Interviewer: The target is a polyisoprenoid-binding protein from Pseudomonadota: MKRLFTALLIAASALATQAATLQPEKSDVSFTFKQMGVPVDGKFKKFEAQLDFDAKKPEAGKIAFTVDLGSVSLGDASFDEELAKPTWFDTKRNGKATFVSNGIKPTAPGKYDVAGKLTIKGASRDVVVPITVASGVASGSVAIRRLDFKIGDGEWADTSMVANDVIVKFKLAFAGI

The starting binder is: LSEEDLPLLRNDKRMAEFSIERARELGEEGVPREEVERMIRIPERHYRDKTRRFLAQKAREAQ

In silico complex, binder last:
């Protein structure tokens, strides 16, 4: 049973030796949303990224990105605890958000459109993320609508309290690219 | 007002206070004072209006 899949798993395990290494201490994943009309910033303290990328063959590259939703910080423990609840991220059942690329297209020197699937709280959306790669750092931003992922549904679906639009910004530093 | 109703009102107050404090921090980061003052009025108005509706609802329920 496992030998057929073990051959595939061995090949997948070998991918770790081909991929760039994320440097978390030089990286940042943050977001901005409006609460009662005021911009509020948050960040995620724990995330992983797998980047198999060659600037000479960008279309063959692969990007996988995972955020630990339980690592969220708004700078206030009571609000951080609120975001873990089922109405928000539901981190007990849905502890991670993921982005998995399915296409990379160069648009300018050091710039790429990365198509992929964003999954949060069990809901998935196809997105295109513009990314700039320079000096070993992949950076960019993407706008999401939180209610597409049922983040803050129920009484929190009132977008005058917490806006639907969230801007996610990232700076992912890698060794080996 | 019942004891179980007070936590809901406190949560709305806490949200408004968090938003007001964030608006003040934006002023320290360079956002013009006039814009900060406009930002602060939004959570103040929202909390005030929600508090009025909440208290009116509870008064009707208590008869």
């Amino acid at each position: 049973m496992k030998r057929l899949f073990t051959a595939l798993l061995i090949a997948a395990s070998a991918l770790a030796t081909q991929a760039a290494t994320l440097q978390p201490e030089k990286s940042d994943v943050s977001f901005t949303f409006k609460q009662m009309g005021v911009p509020v910033d948050g960040k995620f303290k724990k995330f992983e990224a797998q980047l198999d990328f060659d600037a000479k063959k960008p279309e063959a590259g692969k990007i996988a990105f995972t955020v630990d939703l339980g690592s969220v910080s708004l700078g206030d423990a009571s609000f951080d605890e609120e975001l873990a609840k089922p109405t928000w991220f539901d981190t007990k059942r849905n502890g991670k958000a993921t982005f998995v690329s399915n296409g990379i297209k160069p648009t300018a020197p050091g710039k790429y459109d990365v198509a992929g699937k964003l999954t949060i709280k069990g809901a998935s959306r196809d997105v295109v993320v513009p990314i700039t790669v320079a000096s070993g750092v992949a950076s960019g931003s993407v706008a999401i609508r939180r209610l597409d992922f049922k983040i803050g549904d129920g009484e929190w679906a009132d977008t005058s309290m917490v806006a639907n639009d969230v801007i996610v910004k990232f700076k992912l530093a890698f060794a080996g690219i | 007002l019942s004891e179980e109703d007070l936590p809901l009102l406190r949560n709305d107050k806490r949200m408004a206070e968090f938003s007001i404090e964030r608006a003040r921090e934006l002023g320290e980061e360079g956002v013009p004072r006039e814009e900060v003052e406009r930002m602060i009025r939004i959570p103040e108005r929202h909390y005030r209006d929600k508090t009025r509706r909440f208290l009116a609802q509870k008064a009707r329920e208590a008869q």

Designer: All structures and outcomes here are computed rather than measured, with each effect judged by comparing predicted interfaces.

Interviewer: What does F18Y/R22Q do to the binder?

Designer: It is predicted to diminish binding. In the starting design, Phe18 lies against target Val40 and Phe79, while Arg22 forms a salt bridge with target Asp41. The variant cannot be placed reliably, so the missing charge is only a possible cause.

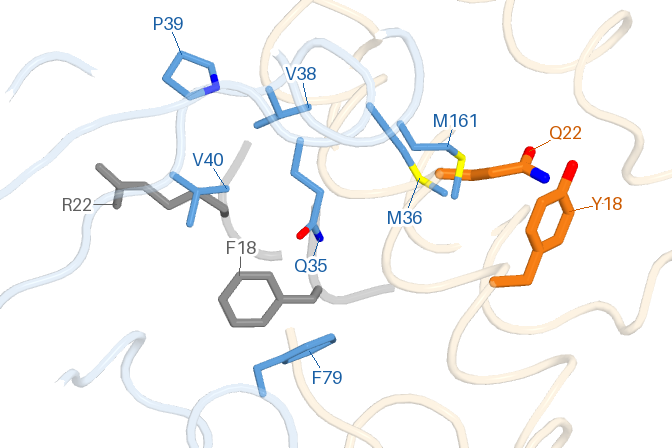
F18Y/R22Q overlaid on the earlier pose, with old side chains gray, new ones orange and target residues, including Val40 and Phe79, blue. These views use one predicted model apiece and draw its polar contacts as dashes; some don't hold up in repeat predictions, and the text doesn't count them.

Interviewer: And M15F/I42H?

Designer: This scores below the starting design. Met15 nestles among target Gln35, Met36, Phe79, Trp156 and Met161, and Ile42 meets target Gly37. No dependable pose emerges, but a rigid ring may fit that cluster less well than flexible methionine.

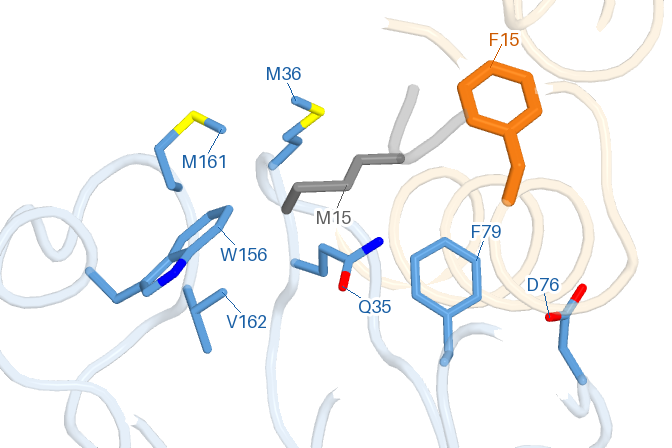
M15F overlaid on the earlier pose, near target Met36, Phe79 and Trp156.

Interviewer: What about A16E/K50V?

Designer: It is less likely to bind, by the model. Ala16 rests on target Met36, and Lys50 grazes target Met161. The new arrangement is uncertain, though glutamate plausibly brings unwelcome bulk and charge beside a nonpolar side chain.

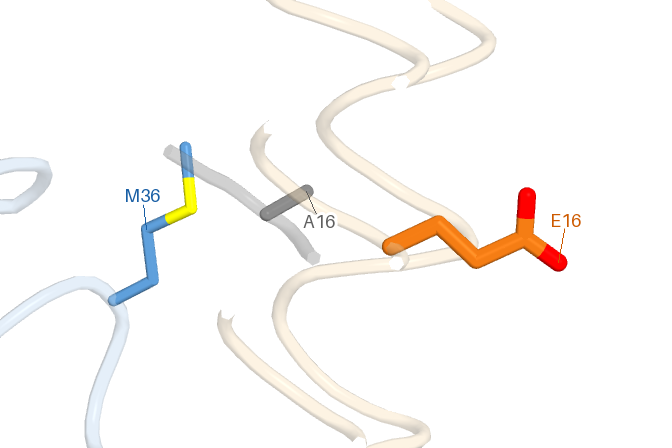
A16E overlaid on the earlier pose, beside target Met36.

Interviewer: How does A23R/K50Y fare?

Designer: The predicted effect is negative. Ala23 sits against target Val38, where arginine may lack room, and tyrosine removes the charge of binder Lys50. Without a trustworthy structure, I cannot separate the two.

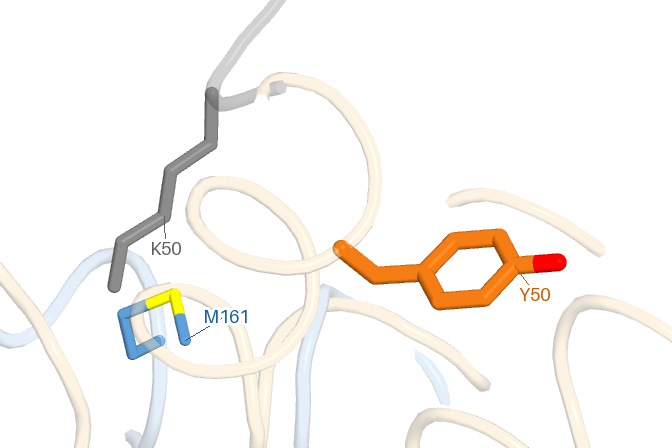
K50Y overlaid on the earlier pose, beside target Met161.

Interviewer: What happens with D12L/I42L?

Designer: It is expected to be a much stronger binder and becomes the working design. Asp12 only brushes target Met36 and Met161, whereas Leu12 packs against target Trp156. Leu42 keeps the contact with target Gly37. Binder Leu8 also reaches that tryptophan, and Lys50 gains a salt bridge to target Asp158 and packing against Met161. Replacing a charge with a hydrophobic group beside an aromatic ring seems the likeliest reason, though neither mutation is tested alone.

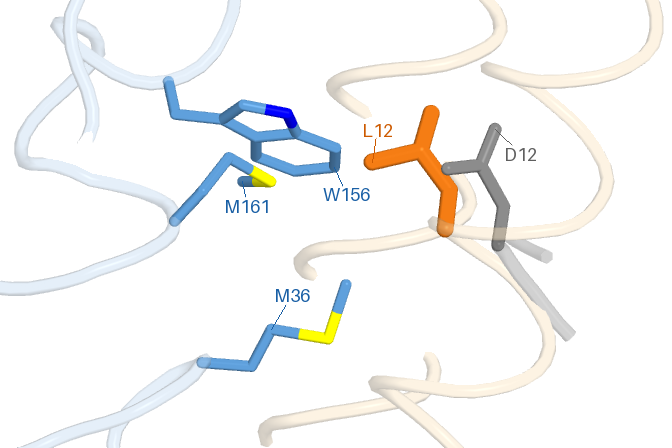
D12L with target Met36, Trp156 and Met161.

Interviewer: On that background, what does R22I/E25Q do?

Designer: It scores below the working design. Arg22 runs along target Val38 and Val40 to pair with Asp41, and isoleucine retains only the Val38 contact. Binder position 25 has no consistent contact either way, which points to the loss of arginine's reach and charge.

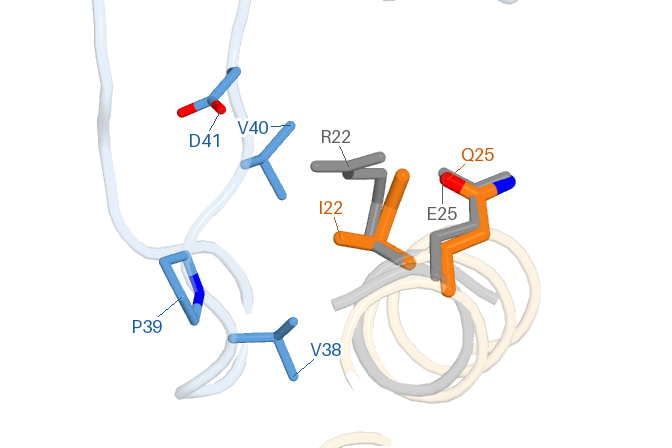
R22I/E25Q with target Val38, Val40 and Asp41.

Interviewer: And A16I/H46M?

Designer: That variant is far less likely to bind, by the model. Ala16 and His46 both touch target Met36, and the histidine also meets target Met161. The variant has no reliable placement, but branched isoleucine may crowd a spot that suits alanine.

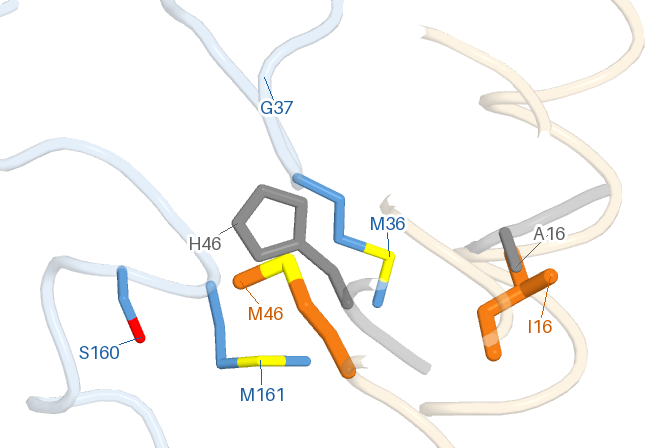
A16I/H46M with target Met36, Ser160 and Met161.

Interviewer: What comes of L8N/F18I?

Designer: The predicted effect is strongly negative. Leu8 lies against target Glu155 and Trp156, while Asn8 makes no lasting contact. Ile18 keeps the phenylalanine's contacts with target Asp76 and Phe79 but loses Val40, and binder Met39 leaves target Pro39. Thinner nonpolar packing probably accounts for the drop.

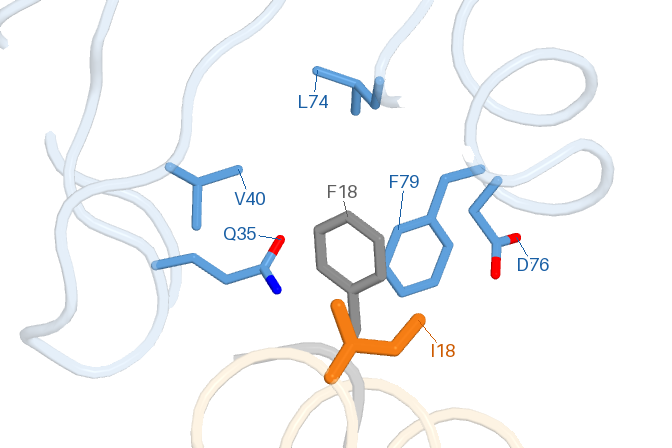
F18I with target Val40, Asp76 and Phe79.

Interviewer: How about A16F/S19H?

Designer: It is expected to be a much weaker binder. Ser19 hydrogen-bonds to both the backbone and side chain of target Gln35, next to where Ala16 meets target Met36. Rings at these close positions may hold the helix away, although no convincing pose is available to show it.

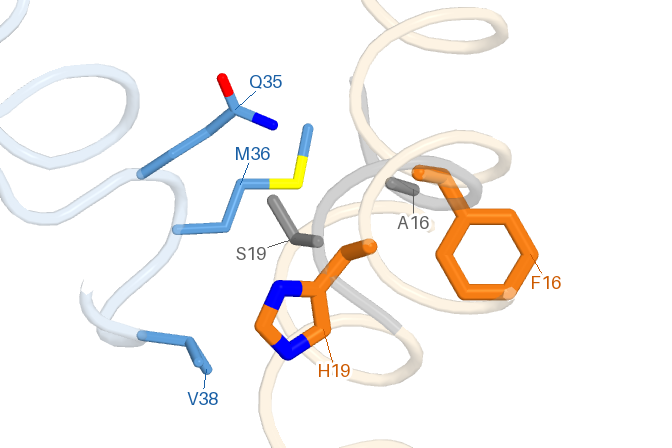
A16F/S19H with target Gln35, Met36 and Val38.

Interviewer: What does F18R/H46K do?

Designer: It is predicted to boost binding, and both mutations carry forward. Lys46 keeps the histidine's contacts with target Met36 and Met161 and adds a hydrogen bond to the backbone of Ser160. Lysine's nonpolar stem and polar tip seem suited to that double job. Arg18 retains only target Phe79.

Elsewhere, binder Asn11 bonds to target Glu82, and binder Phe54 meets target Glu155. Binder Met15 gains target Val162 but loses Phe79 and its backbone bond to Gln35. With so much shifting, neither mutation gets sole credit.

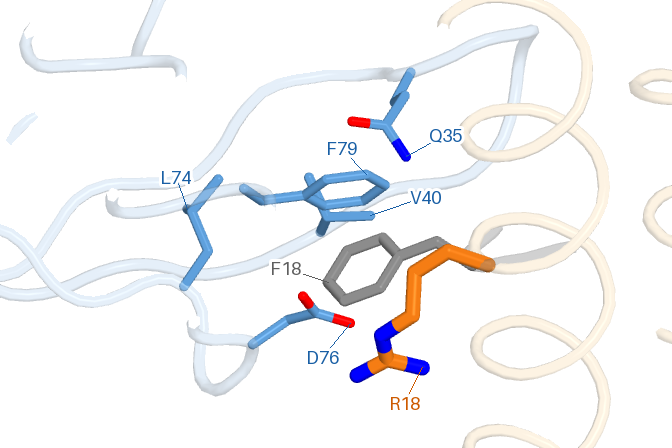
F18R with target Val40, Asp76 and Phe79.

Interviewer: And L42E/Q57R?

Designer: It scores about level with the working design, which stays unchanged. Arg57 gains a salt bridge to target Glu155. However, Glu42 gives up target Gly37 and merely skims Met36, while binder Arg22 loses target Val40. The gain and losses may cancel.

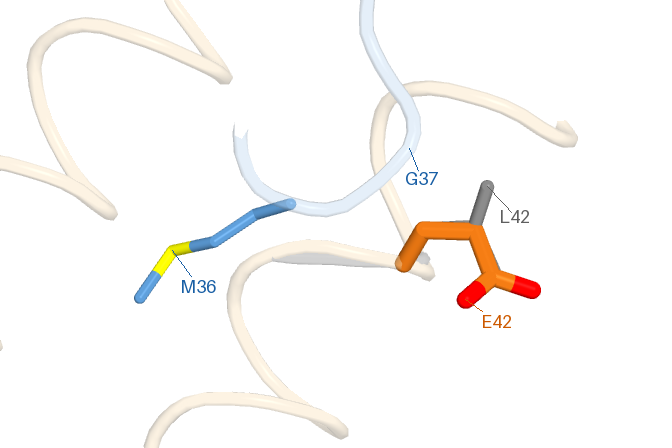
L42E with target Met36 and Gly37.

Interviewer: Where does N11E/R22L land?

Designer: It scores far below the working design, with no dependable pose. Asn11 bonds to target Glu82, which glutamate could repel, and leucine cannot replace Arg22's salt bridge to target Asp41. Both mutations plausibly worsen the match to an acidic surface.

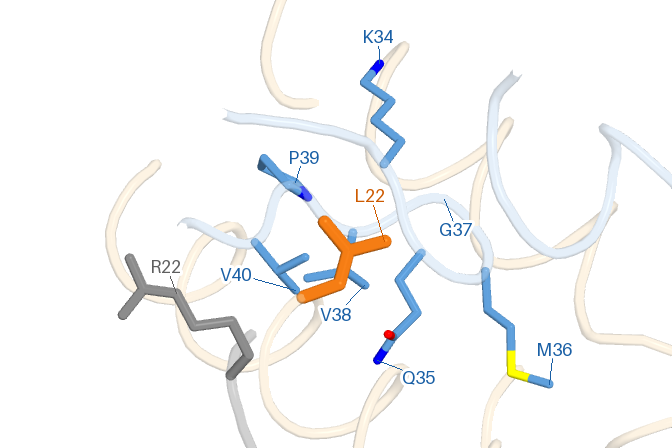
R22L overlaid on the earlier pose, near target Val38, Pro39 and Val40.

Interviewer: What about R22V/M39F?

Designer: This is predicted to diminish binding sharply. Arg22 and Met39 both lean on target Val38. Valine cannot pair with target Asp41, and phenylalanine may fit poorly, but the variant's placement is too uncertain to confirm either cause.

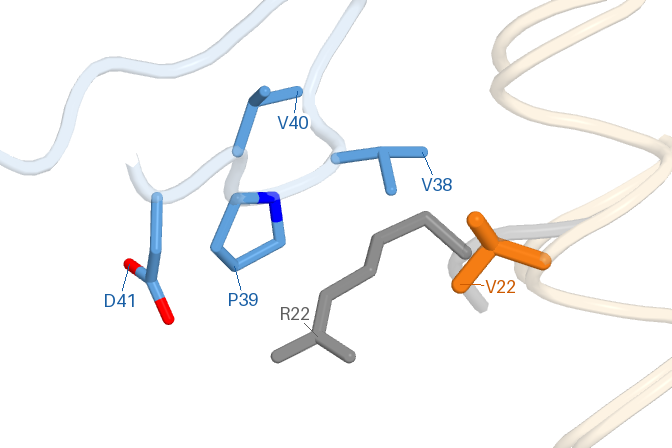
R22V with target Val38, Val40 and Asp41.

Interviewer: How does S19M/K50N compare?

Designer: It is much less likely to bind, by the model. Met19 spreads over target Gln35, Met36, Val38, Val40 and Phe79, but lacks serine's hydrogen bonds. Asn50 still touches target Met161, without lysine's salt bridges to Glu155 and Asp158. Binder Leu8 and Asn11 also come away from target Trp156. The added packing apparently cannot repay those losses.

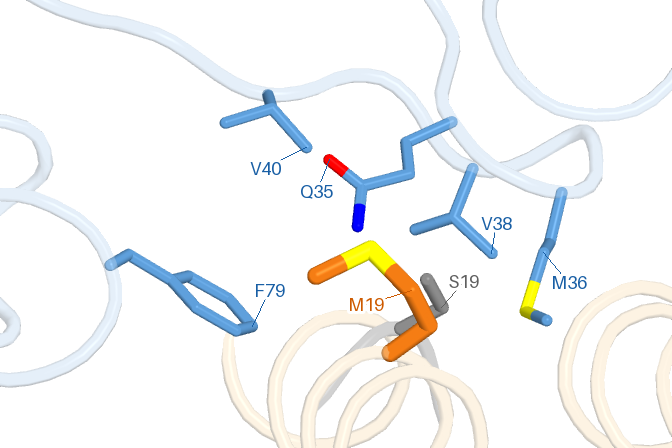
S19M with target Gln35, Met36, Val38, Val40 and Phe79.

Interviewer: What happens with L8F/N11M?

Designer: The predicted effect is positive, and this becomes the working design. Phe8 covers target Glu155 and Trp156, as leucine does. Met11 trades the hydrogen bond to target Glu82 for packing across Phe79, Glu82 and Trp156, and binder Leu12 gains target Met36. Together they probably bury the target's aromatic patch more fully.

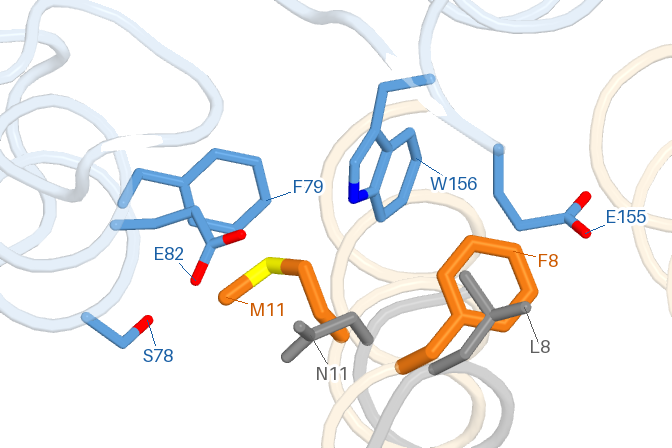
L8F/N11M with target Phe79, Glu82, Glu155 and Trp156.

Interviewer: And P7E/P43V?

Designer: It scores above the working design and replaces it. Neither residue at binder position 7 holds a contact, and Val43 keeps target Met36 while losing Val38. Binder Arg14 gains a hydrogen bond to target Ser78, and binder Leu42 leaves target Gly37. These contacts do not clearly explain the gain. Removing prolines, which lack a backbone hydrogen-bond donor, may favor both helices.

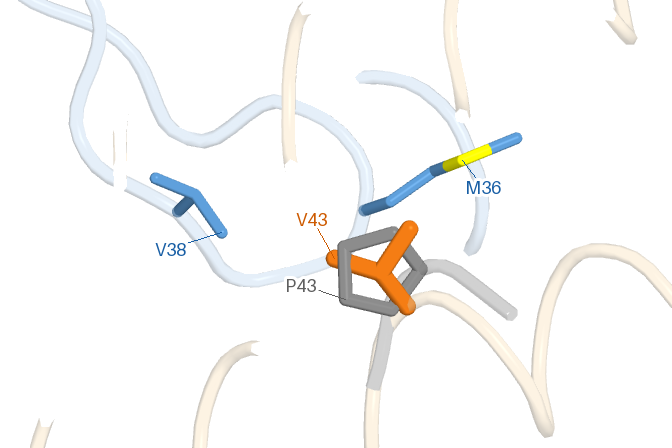
P43V with target Met36 and Val38.

Interviewer: What does L12A/Q57E do?

Designer: The predicted effect is roughly neutral, so neither mutation is kept. Ala12 only grazes target Met36 and Trp156, where leucine packs, and Glu57 puts a like charge near target Glu155. The contacts leave this tolerance unexplained, but leucine's bulk at position 12 appears dispensable in this background.

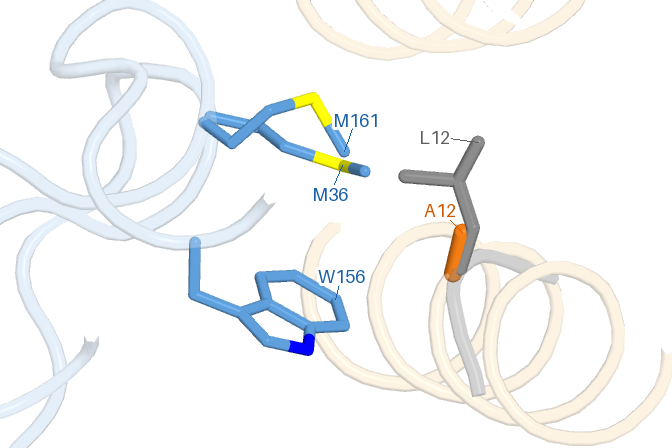
L12A with target Met36, Trp156 and Met161.

Interviewer: How about E7K/A16I?

Designer: It is expected to be a far weaker binder. Lys7 gains a salt bridge to target Glu81 and Ile16 still touches target Met36, but the binder shifts. Despite some new contacts, its Phe8, Met11 and Leu12 lose target Glu155, Trp156 and Met36, respectively. Crowding at position 16 would fit this and the other variants that enlarge the alanine.

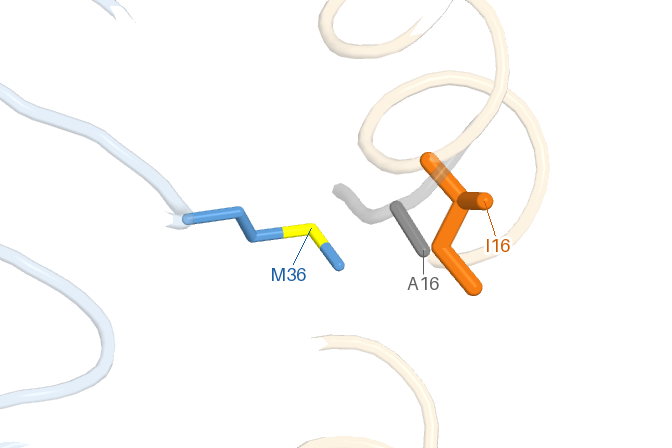
A16I with target Met36.

Interviewer: And F8I/R22Y?

Designer: That pair is predicted to diminish binding. Ile8 preserves the contacts with target Glu155 and Trp156. Tyr22 meets target Val40 and bonds to the backbone of Leu74, but gives up Val38 and the Asp41 salt bridge. Binder Leu12, Met15 and Lys46 also lose some packing. The missing charge pair is again a plausible cause.

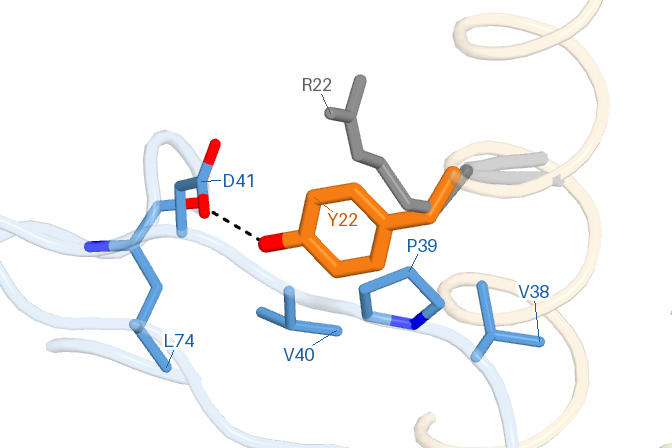
R22Y with target Val38, Val40, Asp41 and Leu74.

Interviewer: Which design ranks highest overall?

Designer: The one carrying P7E/L8F/N11M/D12L/F18R/I42L/P43V/H46K. It scores far above the start and has a confidently predicted interface. Its sequence is: LSEEDLEFLRMLKRMAERSIERARELGEEGVPREEVERMIRLVERKYRDKTRRFLAQKAREAQ

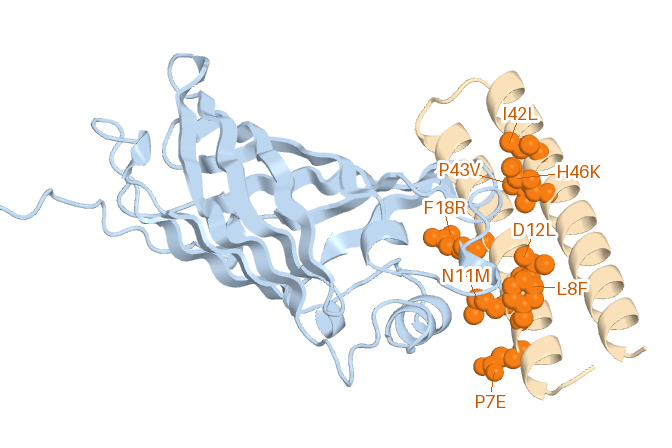
The final complex, with the target pale blue, the binder pale orange and side chains that differ from the start as orange spheres.

Interviewer: What does this target want from a binder?

Designer: The predictions favor a hydrophobic face on the first helix, with Phe8, Met11, Leu12 and Met15 covering the target patch formed by Met36, Phe79 and Trp156. Position 12 also tolerates alanine. Where the helix runs close to target Gln35, Met36 and Val38, they favor small side chains: Ala16, Ala23 and the hydrogen-bonding Ser19.

Around that core, they favor long, positive side chains: Arg22 for target Asp41, Lys46 for the backbone of target Ser160, and Lys50 for target Glu155 and Asp158.

Because the mutations come in pairs, each rule is an inference. The predictions argue against enlarging binder positions 16 or 19, replacing Arg22 or Lys50, or putting short polar or acidic side chains at positions 8, 11 and 12, beside the target's tryptophan.